# Fitting a minibinder to a bacterial DUF1858 domain-containing protein

The surface this minibinder covers on its target, a bacterial DUF1858 domain-containing protein, has three parts: a strand with exposed hydrophobic side chains, a loop bearing a proline and a tryptophan, and an acidic helix. The binder has 83 residues, folded into a short strand and four helices.

Target sequence: MEQIKIQKDILIEDLVERYPDAIPWLSERGIVCLACGEPAWGTLEELARKKGIENIDELVNQLSEYLTKVAKGEIAKTQKKPEDTIYLEIKPDDEKDNNKRS

Starting binder: SHKLRISLEEAAGMSARDIARMMTRFVRANPNMSARQLKRVYFAFRRILRYYVDRHGEEARRELRDAYRVLMDIRRRVLRLEQ

Backbone model:
């Protein structure tokens, strides 16, 4: 069984696609990978630093260990398999919010 | 059309040319997308192209040249709007 080794310079978009269980793990530690359902731009290191994480090397080691346990089946996966259907809808008033309910 | 619904399996059965056309038509039908909307489109299209390459092999990237060009243009637009 292969060890998962996360590099601190991994792009968030790649991290969340390859290892979706990283999302809640990082969220519990103050690192929010998704904004409105979409990946944040930049690397894990950049985002962690913005959140004031001092020991990024320890963070990525702990994340790697966690993801390895998930991959081995020692920890249950918490993220659903992405749906096989792509659905996009662009609403003309999407930006207006529905606060003013007409 | 302001809507696009397609399974990854359906997309994998299309020609690379038709994928690029589908992506282009959707973007042209929605010329005033916000940065958030464009970003959502970017990642959805990225999933389609990655699945296609996974199913057909890395040589399919050459055939998807136009589709990847659309994808990168969307990314460029998002980054400009977020400046």
């Amino acid at each position: 069984m292969e060890q998962i080794k996360i590099q601190k310079d991994i792009l968030i978009e790649d991290l969340v696609e390859r290892y979706p269980d990283a999302i809640p793990w990082l969220s519990e530690r103050g690192i929010v990978c998704l904004a409105c359902g979409e990946p944040a731009w930049g690397t894990l290191e950049e985002l962690a630093r913005k959140k004031g994480i001092e020991n990024i090397d320890e963070l990525v080691n702990q994340l790697s260990e966690y993801l390895t346990k998930v991959a081995k089946g020692e920890i249950a996966k918490t993220q659903k398999k992405p749906e096989d259907t792509i659905y996009l809808e662009i609403k003309p008033d999407d930006e207006k919010d529905n606060n003013k309910r007409s | 059309s302001h809507k696009l619904r397609i399974s990854l399996e359906e997309a994998a059965g299309m020609s690379a040319r038709d994928i690029a056309r589908m992506m282009t038509r959707f973007v042209r039908a929605n010329p005033n997308m916000s940065a958030r909307q464009l970003k959502r489109v970017y990642f959805a299209f990225r999933r389609i192209l990655r699945y296609y390459v996974d199913r057909h092999g890395e040589e399919a990237r050459r055939e998807l040249r136009d589709a990847y060009r659309v994808l990168m243009d969307i990314r460029r637009r998002v980054l400009r709007l977020e400046q």

At the start, binder H2, L4, I6 and L8 form backbone hydrogen bonds with target I90, L88, I86 and D84, respectively. The binder's third helix lies across this strand and reaches target P39, W41 and E13, while its fourth helix also meets target W41.

All structures here are computed models, and the outcomes drawn from them are predictions, not measurements. Each variant is compared with the parent sequence, the best design up to that point. Mutations are always in the binder.

## The tryptophan loop and the strand edge

Variant 1 combines A35V, L79E and E82L, and the modelled interface improves greatly. On the fourth helix, L79 only grazes target W41, whereas E79 lies against it and forms a hydrogen bond. Position 82 makes the opposite trade, from a hydrogen bond with that tryptophan to nonpolar packing. An indole suits both partners, offering an NH to glutamate and a flat face to leucine. Position 35 has no lasting target contact before or after.

Elsewhere, binder Y42 gains a hydrogen bond and binder R75 a salt bridge, both with target E13, while binder R50 loses its salt bridge to target D14. No single mutation can be credited, and all three enter the parent sequence.

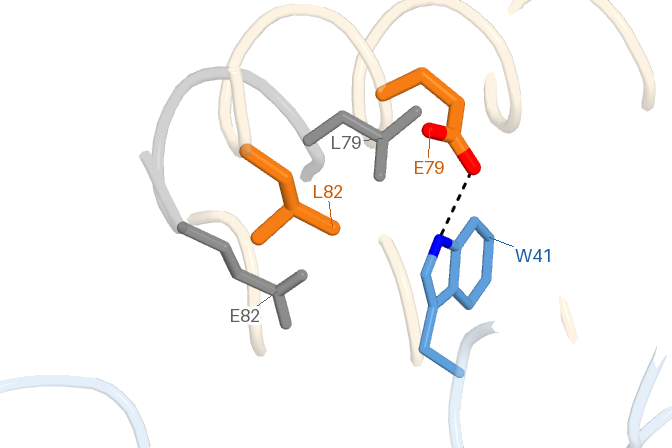
L79E and E82L beside target W41, with old side chains in gray, new ones in orange and target residues in blue. Each close-up shows one of several predicted models, with close polar atoms joined by dashes; only those that persist from model to model count as bonds in the text.

Variant 2, with H2I, K3R and F43R, has lower predicted affinity. On the third helix, F43 rests against target E13, E38, P39 and W41. Arginine gives up the tryptophan but forms a salt bridge with target E38 and a hydrogen bond to the backbone of target P39. In the strand, R3 adds target Y87 to its contact with E89, but I2 lacks the backbone hydrogen bond that H2 makes with target I90. A frayed strand end may contribute to the decline, as may the lost hydrogen bond between binder Y42 and target E13. The parent sequence stays.

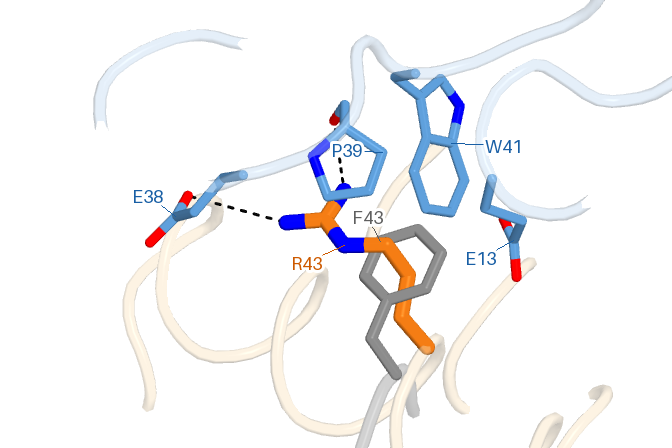
F43R among target E13, E38, P39 and W41.

## The acidic helix and its surroundings

Variant 3 carries K3H, S34N and R46M, a set predicted to be very damaging, and it is discarded. On the third helix, R46 forms salt bridges with target E13, D14 and E17, while neutral methionine only brushes E13. H3 keeps contact with target E89 and adds Y87, and N34, in a loop, makes only glancing contact with target D94 and K96. Removing a positive charge from the acidic cluster is the likeliest cause.

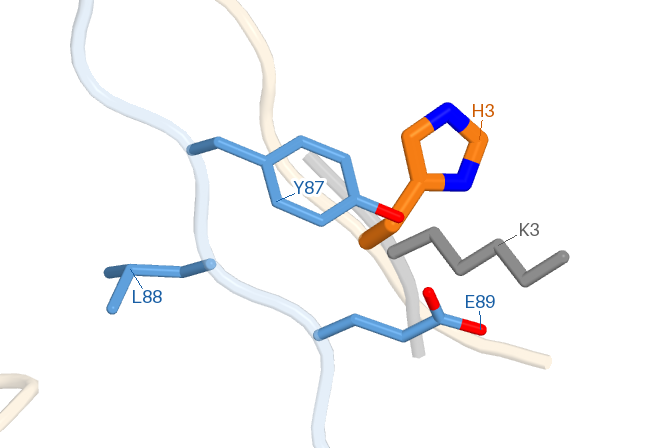
K3H alongside target Y87, L88 and E89.

Variant 4 brings M33L, F43R and L82E, which are predicted to be tolerated, with no clear change. In the loop, L33 meets target I90 as methionine does. R43 again pairs with target E38, and E82 retains little of leucine's contact with target W41. Binder Y42 loses target E13, but new salt bridges from binder R40 and R47 to target E38 and E17 may compensate. Arginine at 43 therefore seems acceptable in some settings, and leucine at 82 dispensable. The parent sequence is unchanged.

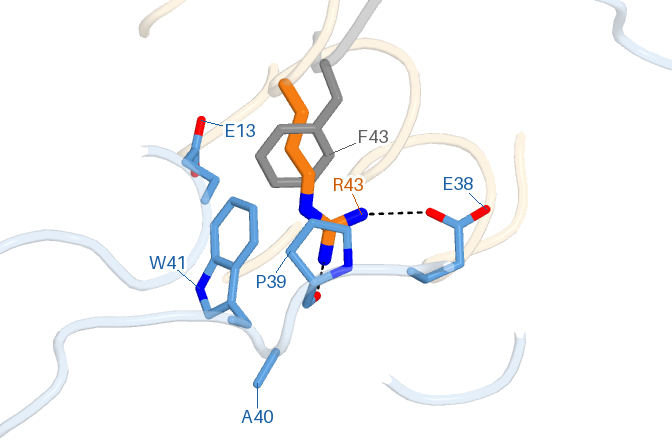
F43R with target E13 and the stretch from E38 to W41.

With R46Y, R50D and E79W, variant 5 is far less likely to bind, by the model, and is dropped. It cannot be placed reliably on the target, so only the old contacts offer clues. In the parent sequence, R46 pairs with target E13, D14 and E17, R50 pairs with target E17, and E79 hydrogen-bonds to target W41. Removing both arginines and putting an aspartate near the acidic helix plausibly turns attraction into repulsion.

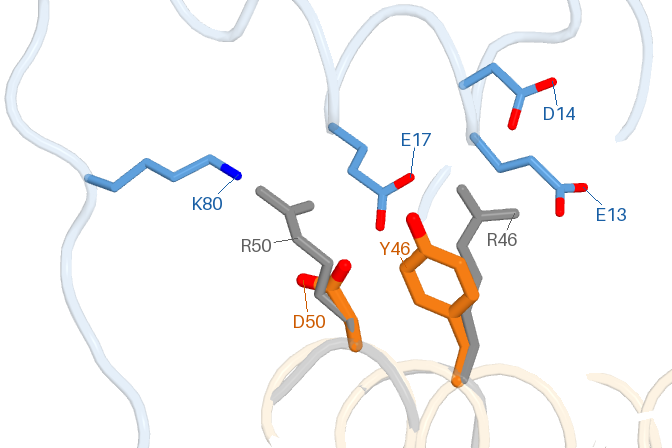
R46Y and R50D, laid onto the parent sequence's pose, near target E13, D14, E17 and K80.

Variant 6 introduces S34E, Y42F and V78I, and the modelled interface deteriorates sharply. Position 34 stays without a stable target contact, and I78 touches target W41 as valine does. On the third helix, F42 also keeps that tryptophan, but without a hydroxyl it loses the hydrogen bond to target E13, along with the packing there. That loss may matter, but variant 4 absorbs the same one, so it is at most a partial explanation. None of these mutations is kept.

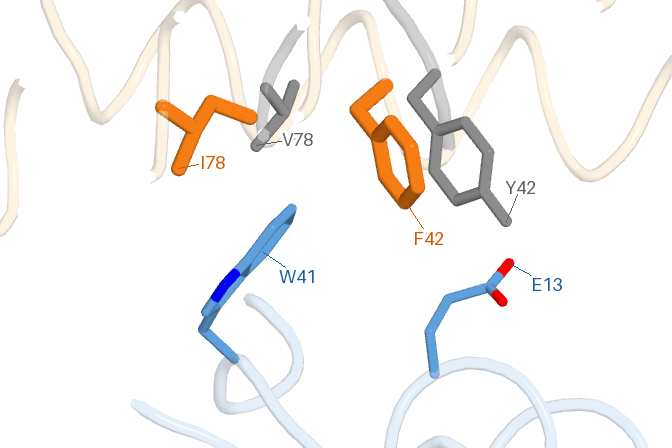
Y42F and V78I with target E13 and W41.

## The paired strands and the third helix

Variant 7 makes I6V, R36M and R47M, and predicted affinity is higher. V6 preserves the backbone hydrogen bond to target I86, and neither residue at 36 holds a steady contact. On the third helix, M47 lies against target E83 and I86 as arginine does, but lacks its hydrogen bond to the E83 backbone. An uncharged chain may sit more comfortably beside the isoleucine, though the contacts do not clearly explain the gain. This becomes the parent sequence.

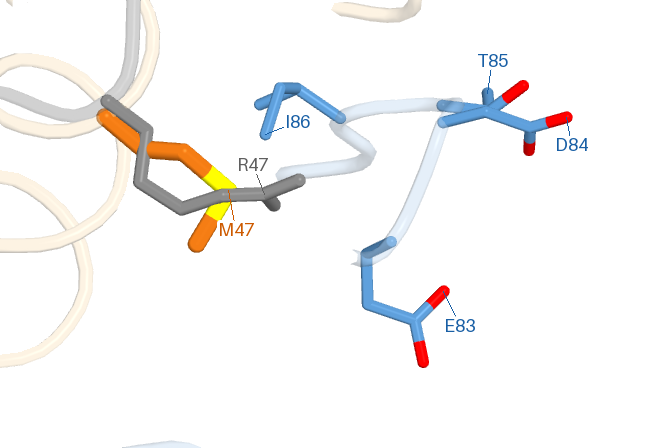
R47M next to target E83, D84, T85 and I86.

In variant 8, L4Y, Q37I and K39V are together predicted to be harmful, and are left behind. L4 both hydrogen-bonds to the backbone of target L88 and nestles against that residue, whereas tyrosine merely skims target L88 and E89. I37 and V39 maintain the existing contacts with target I90 and W41, respectively. The bulky ring may disturb the strand pairing, which would also fit binder I48 losing touch with target I86.

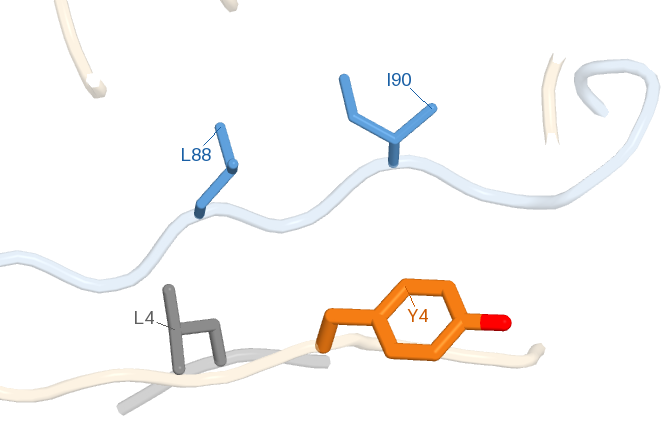
L4Y opposite target L88 and I90.

Variant 9 has L4M, F43R and F45L, and its predicted affinity is much lower. No dependable arrangement of the complex emerges. In the parent sequence, L4 and F45 both press on target L88, while F43 covers the loop around target P39. Altering both hydrophobic patches at once may be too disruptive, but the effects cannot be separated. The parent sequence stands.

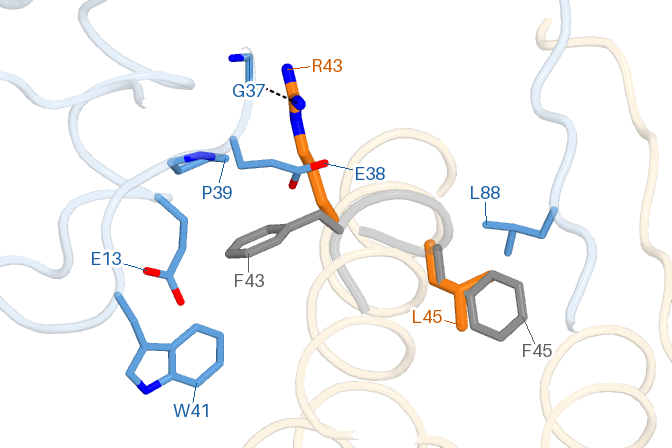
F43R and F45L with target E13, G37, E38, P39, W41 and L88.

Variant 10 restores starting residues through V6I, V35A and M36R, which are predicted to be harmless but bring no clear gain. I6 keeps the backbone bond to target I86, and positions 35 and 36 still lack steady contacts. Undoing two of variant 7's mutations at little cost hints that R47M is the useful one, though it is never tested alone. The reversions are not adopted.

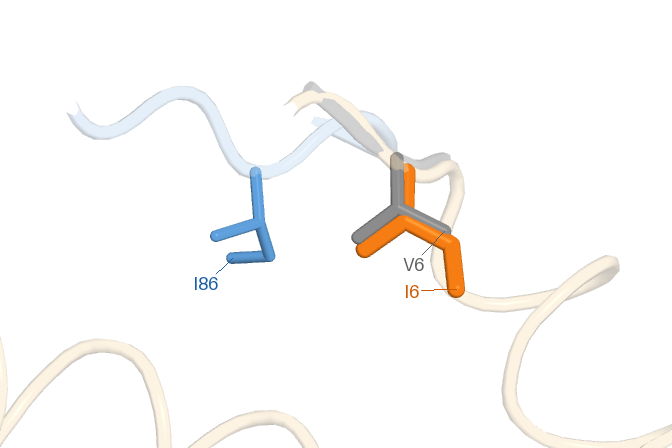
V6I beside target I86.

Variant 11 carries K3Y, K39F and A44S, and the model makes it far less likely to bind. Its position on the target is uncertain. In the parent sequence, K3 lies against target E89, K39 against target W41 and A44 against target L88. Losing two positive charges near an acidic target could hurt, as could placing a hydroxyl against leucine. The variant is set aside.

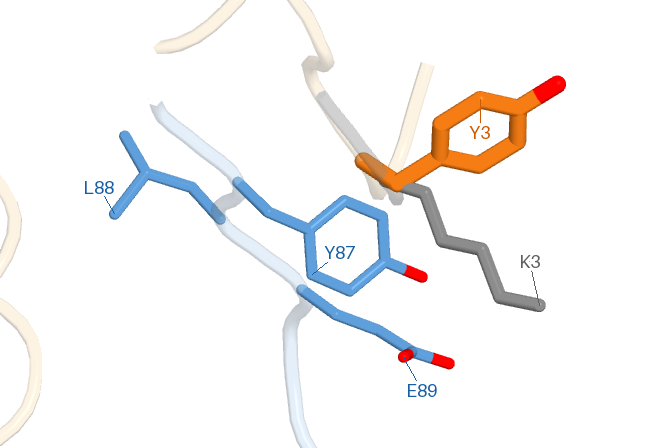
K3Y near target Y87, L88 and E89.

## The loops around target P39 and P82

Variant 12 combines S7T, M36R and F43M, a set predicted to be advantageous. At the end of the binder strand, S7 only brushes target D84 and T85, whereas T7, with its extra methyl group, settles against target E83. Nearby, binder E9 gains contact with target P82. Flexible M43 keeps only target P39 from phenylalanine's broad footprint, while binder R36 and K39 both form new salt bridges with target E38.

R36 makes no such bridge in variant 10, so replacing the ring at 43 may help these charges meet. The gain comes despite binder L4 and R40 no longer packing against target L88. All three mutations pass into the parent sequence.

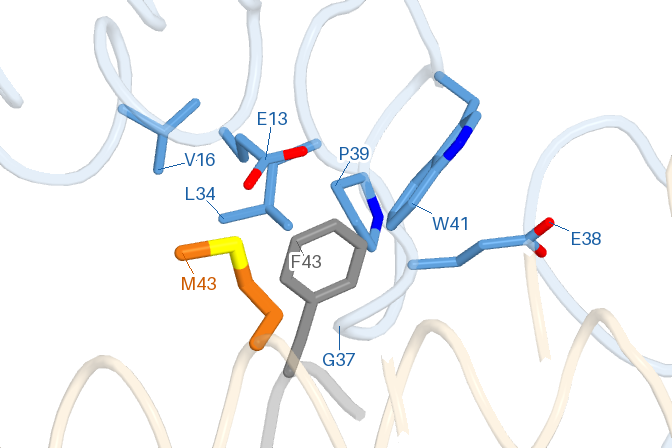
F43M among target E13, V16, L34, G37, E38, P39 and W41.

Variant 13, with E9W, R36Y and L82K, is predicted to be severely harmful and is not retained. The model gives it no trustworthy placement. The replaced residues contact target P82, E38 and W41, respectively. Tyrosine cannot reproduce the R36 salt bridge, which is one possible cause, alongside added bulk at 9 and a new charge at 82.

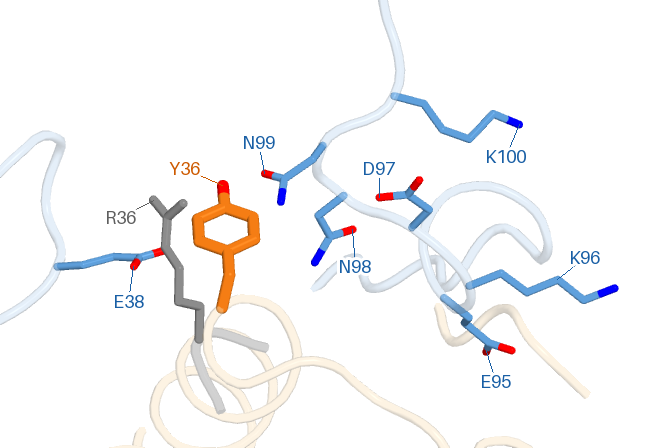
R36Y with target E38 and the stretch from E95 to K100.

Variant 14 makes T7S, V78I and E79D, and the modelled interface deteriorates. Serine gives up threonine's contact with target E83, and binder E9 leaves target P82. I78 still lies against target W41, and the shorter D79 still hydrogen-bonds to it. This reverses the local changes of variant 12 and suggests that threonine helps at 7, though subtler costs around the tryptophan remain possible. The parent sequence is kept.

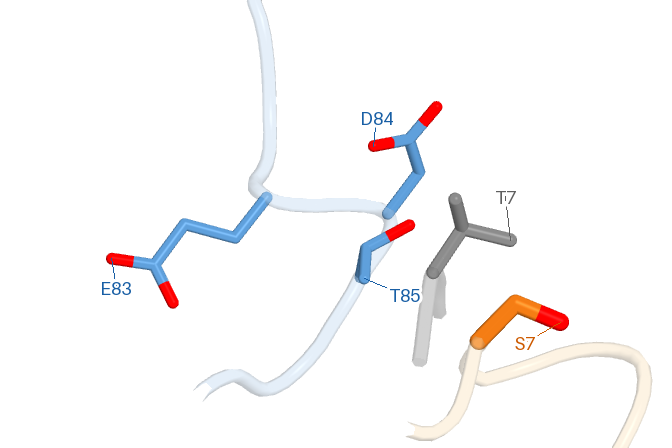
T7S beside target E83, D84 and T85.

For variant 15, with L4M, L8D and M43Y, predicted affinity falls steeply. M4 retains the backbone bond to target L88 and adds packing. Y43 spreads over target E13, E38, P39 and W41 and hydrogen-bonds to the P39 backbone, but binder R36 loses its salt bridge to target E38. In the first helix, D8 keeps its backbone bond to target D84 yet loses leucine's contact with target I86, and puts one acid beside another. These costs may outweigh the added contacts, and the variant is dropped.

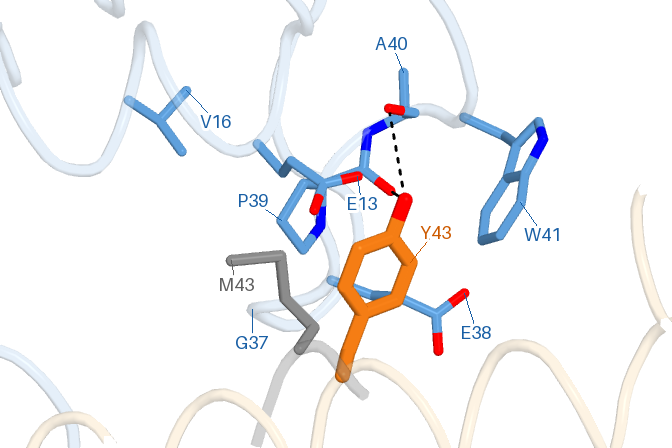
M43Y with target E13, V16 and the stretch from G37 to W41.

Variant 16 introduces F26L, M43I and V78L, which are predicted to be highly damaging. Its complex is too uncertain to read contacts from. In the parent sequence, F26 on the second helix covers target L88 and I90, M43 meets target P39, and V78 meets target W41. Every replacement is hydrophobic, which suggests that size and branching matter at one or more of these sites. None is carried forward.

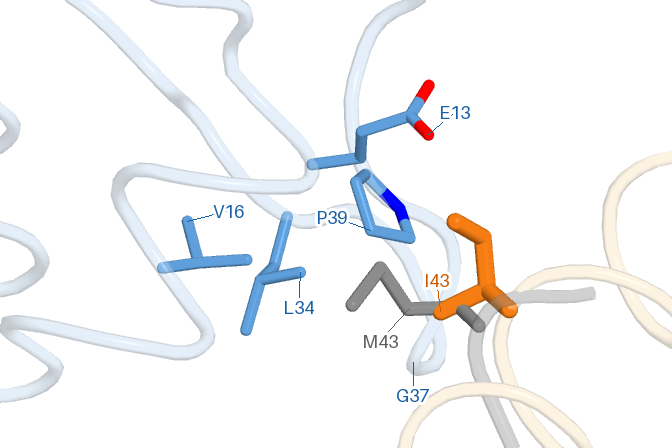
M43I near target E13, V16, L34, G37 and P39.

## The whole interface

Variant 12 is the best design overall, with a confidently modelled interface and much higher predicted affinity than the start. It carries I6V, S7T, A35V, F43M, R47M, L79E and E82L.

Final binder: SHKLRVTLEEAAGMSARDIARMMTRFVRANPNMSVRQLKRVYMAFRMILRYYVDRHGEEARRELRDAYRVLMDIRRRVERLLQ

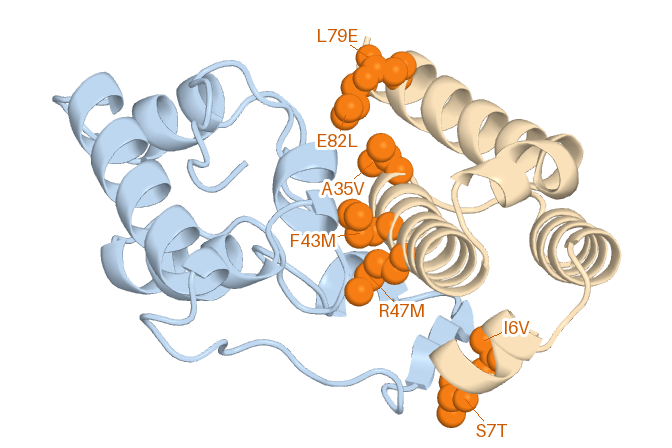
The final complex, with the target in pale blue, the binder in pale orange and side chains that differ from the start as orange spheres.

Because mutations come in groups, individual preferences are inferences. Along the target strand, the predictions favor unbroken backbone pairing through binder positions 2, 4, 6 and 8, with valine or isoleucine at 6 and threonine at 7. Nonpolar binder L8, F26, V41, A44, F45 and I48 cover target I86, L88 and I90. Methionine appears suitable at 47, although it has no steady contact in the final model.

At the target's acidic helix, they favor binder arginines at 46, 50 and 75, together with Y42. At the tryptophan loop, they favor binder R36 and K39 beside target E38, methionine at 43 on target P39, and a hydrogen-bond acceptor at 79, flanked by nonpolar V78 and L82, around target W41.

The predictions disfavor combinations that break the strand pairing, strip positive charge from opposite the acidic helix, or put polar side chains against the strand's hydrophobic face. Added bulk is no reliable gain, even when it touches more of the target.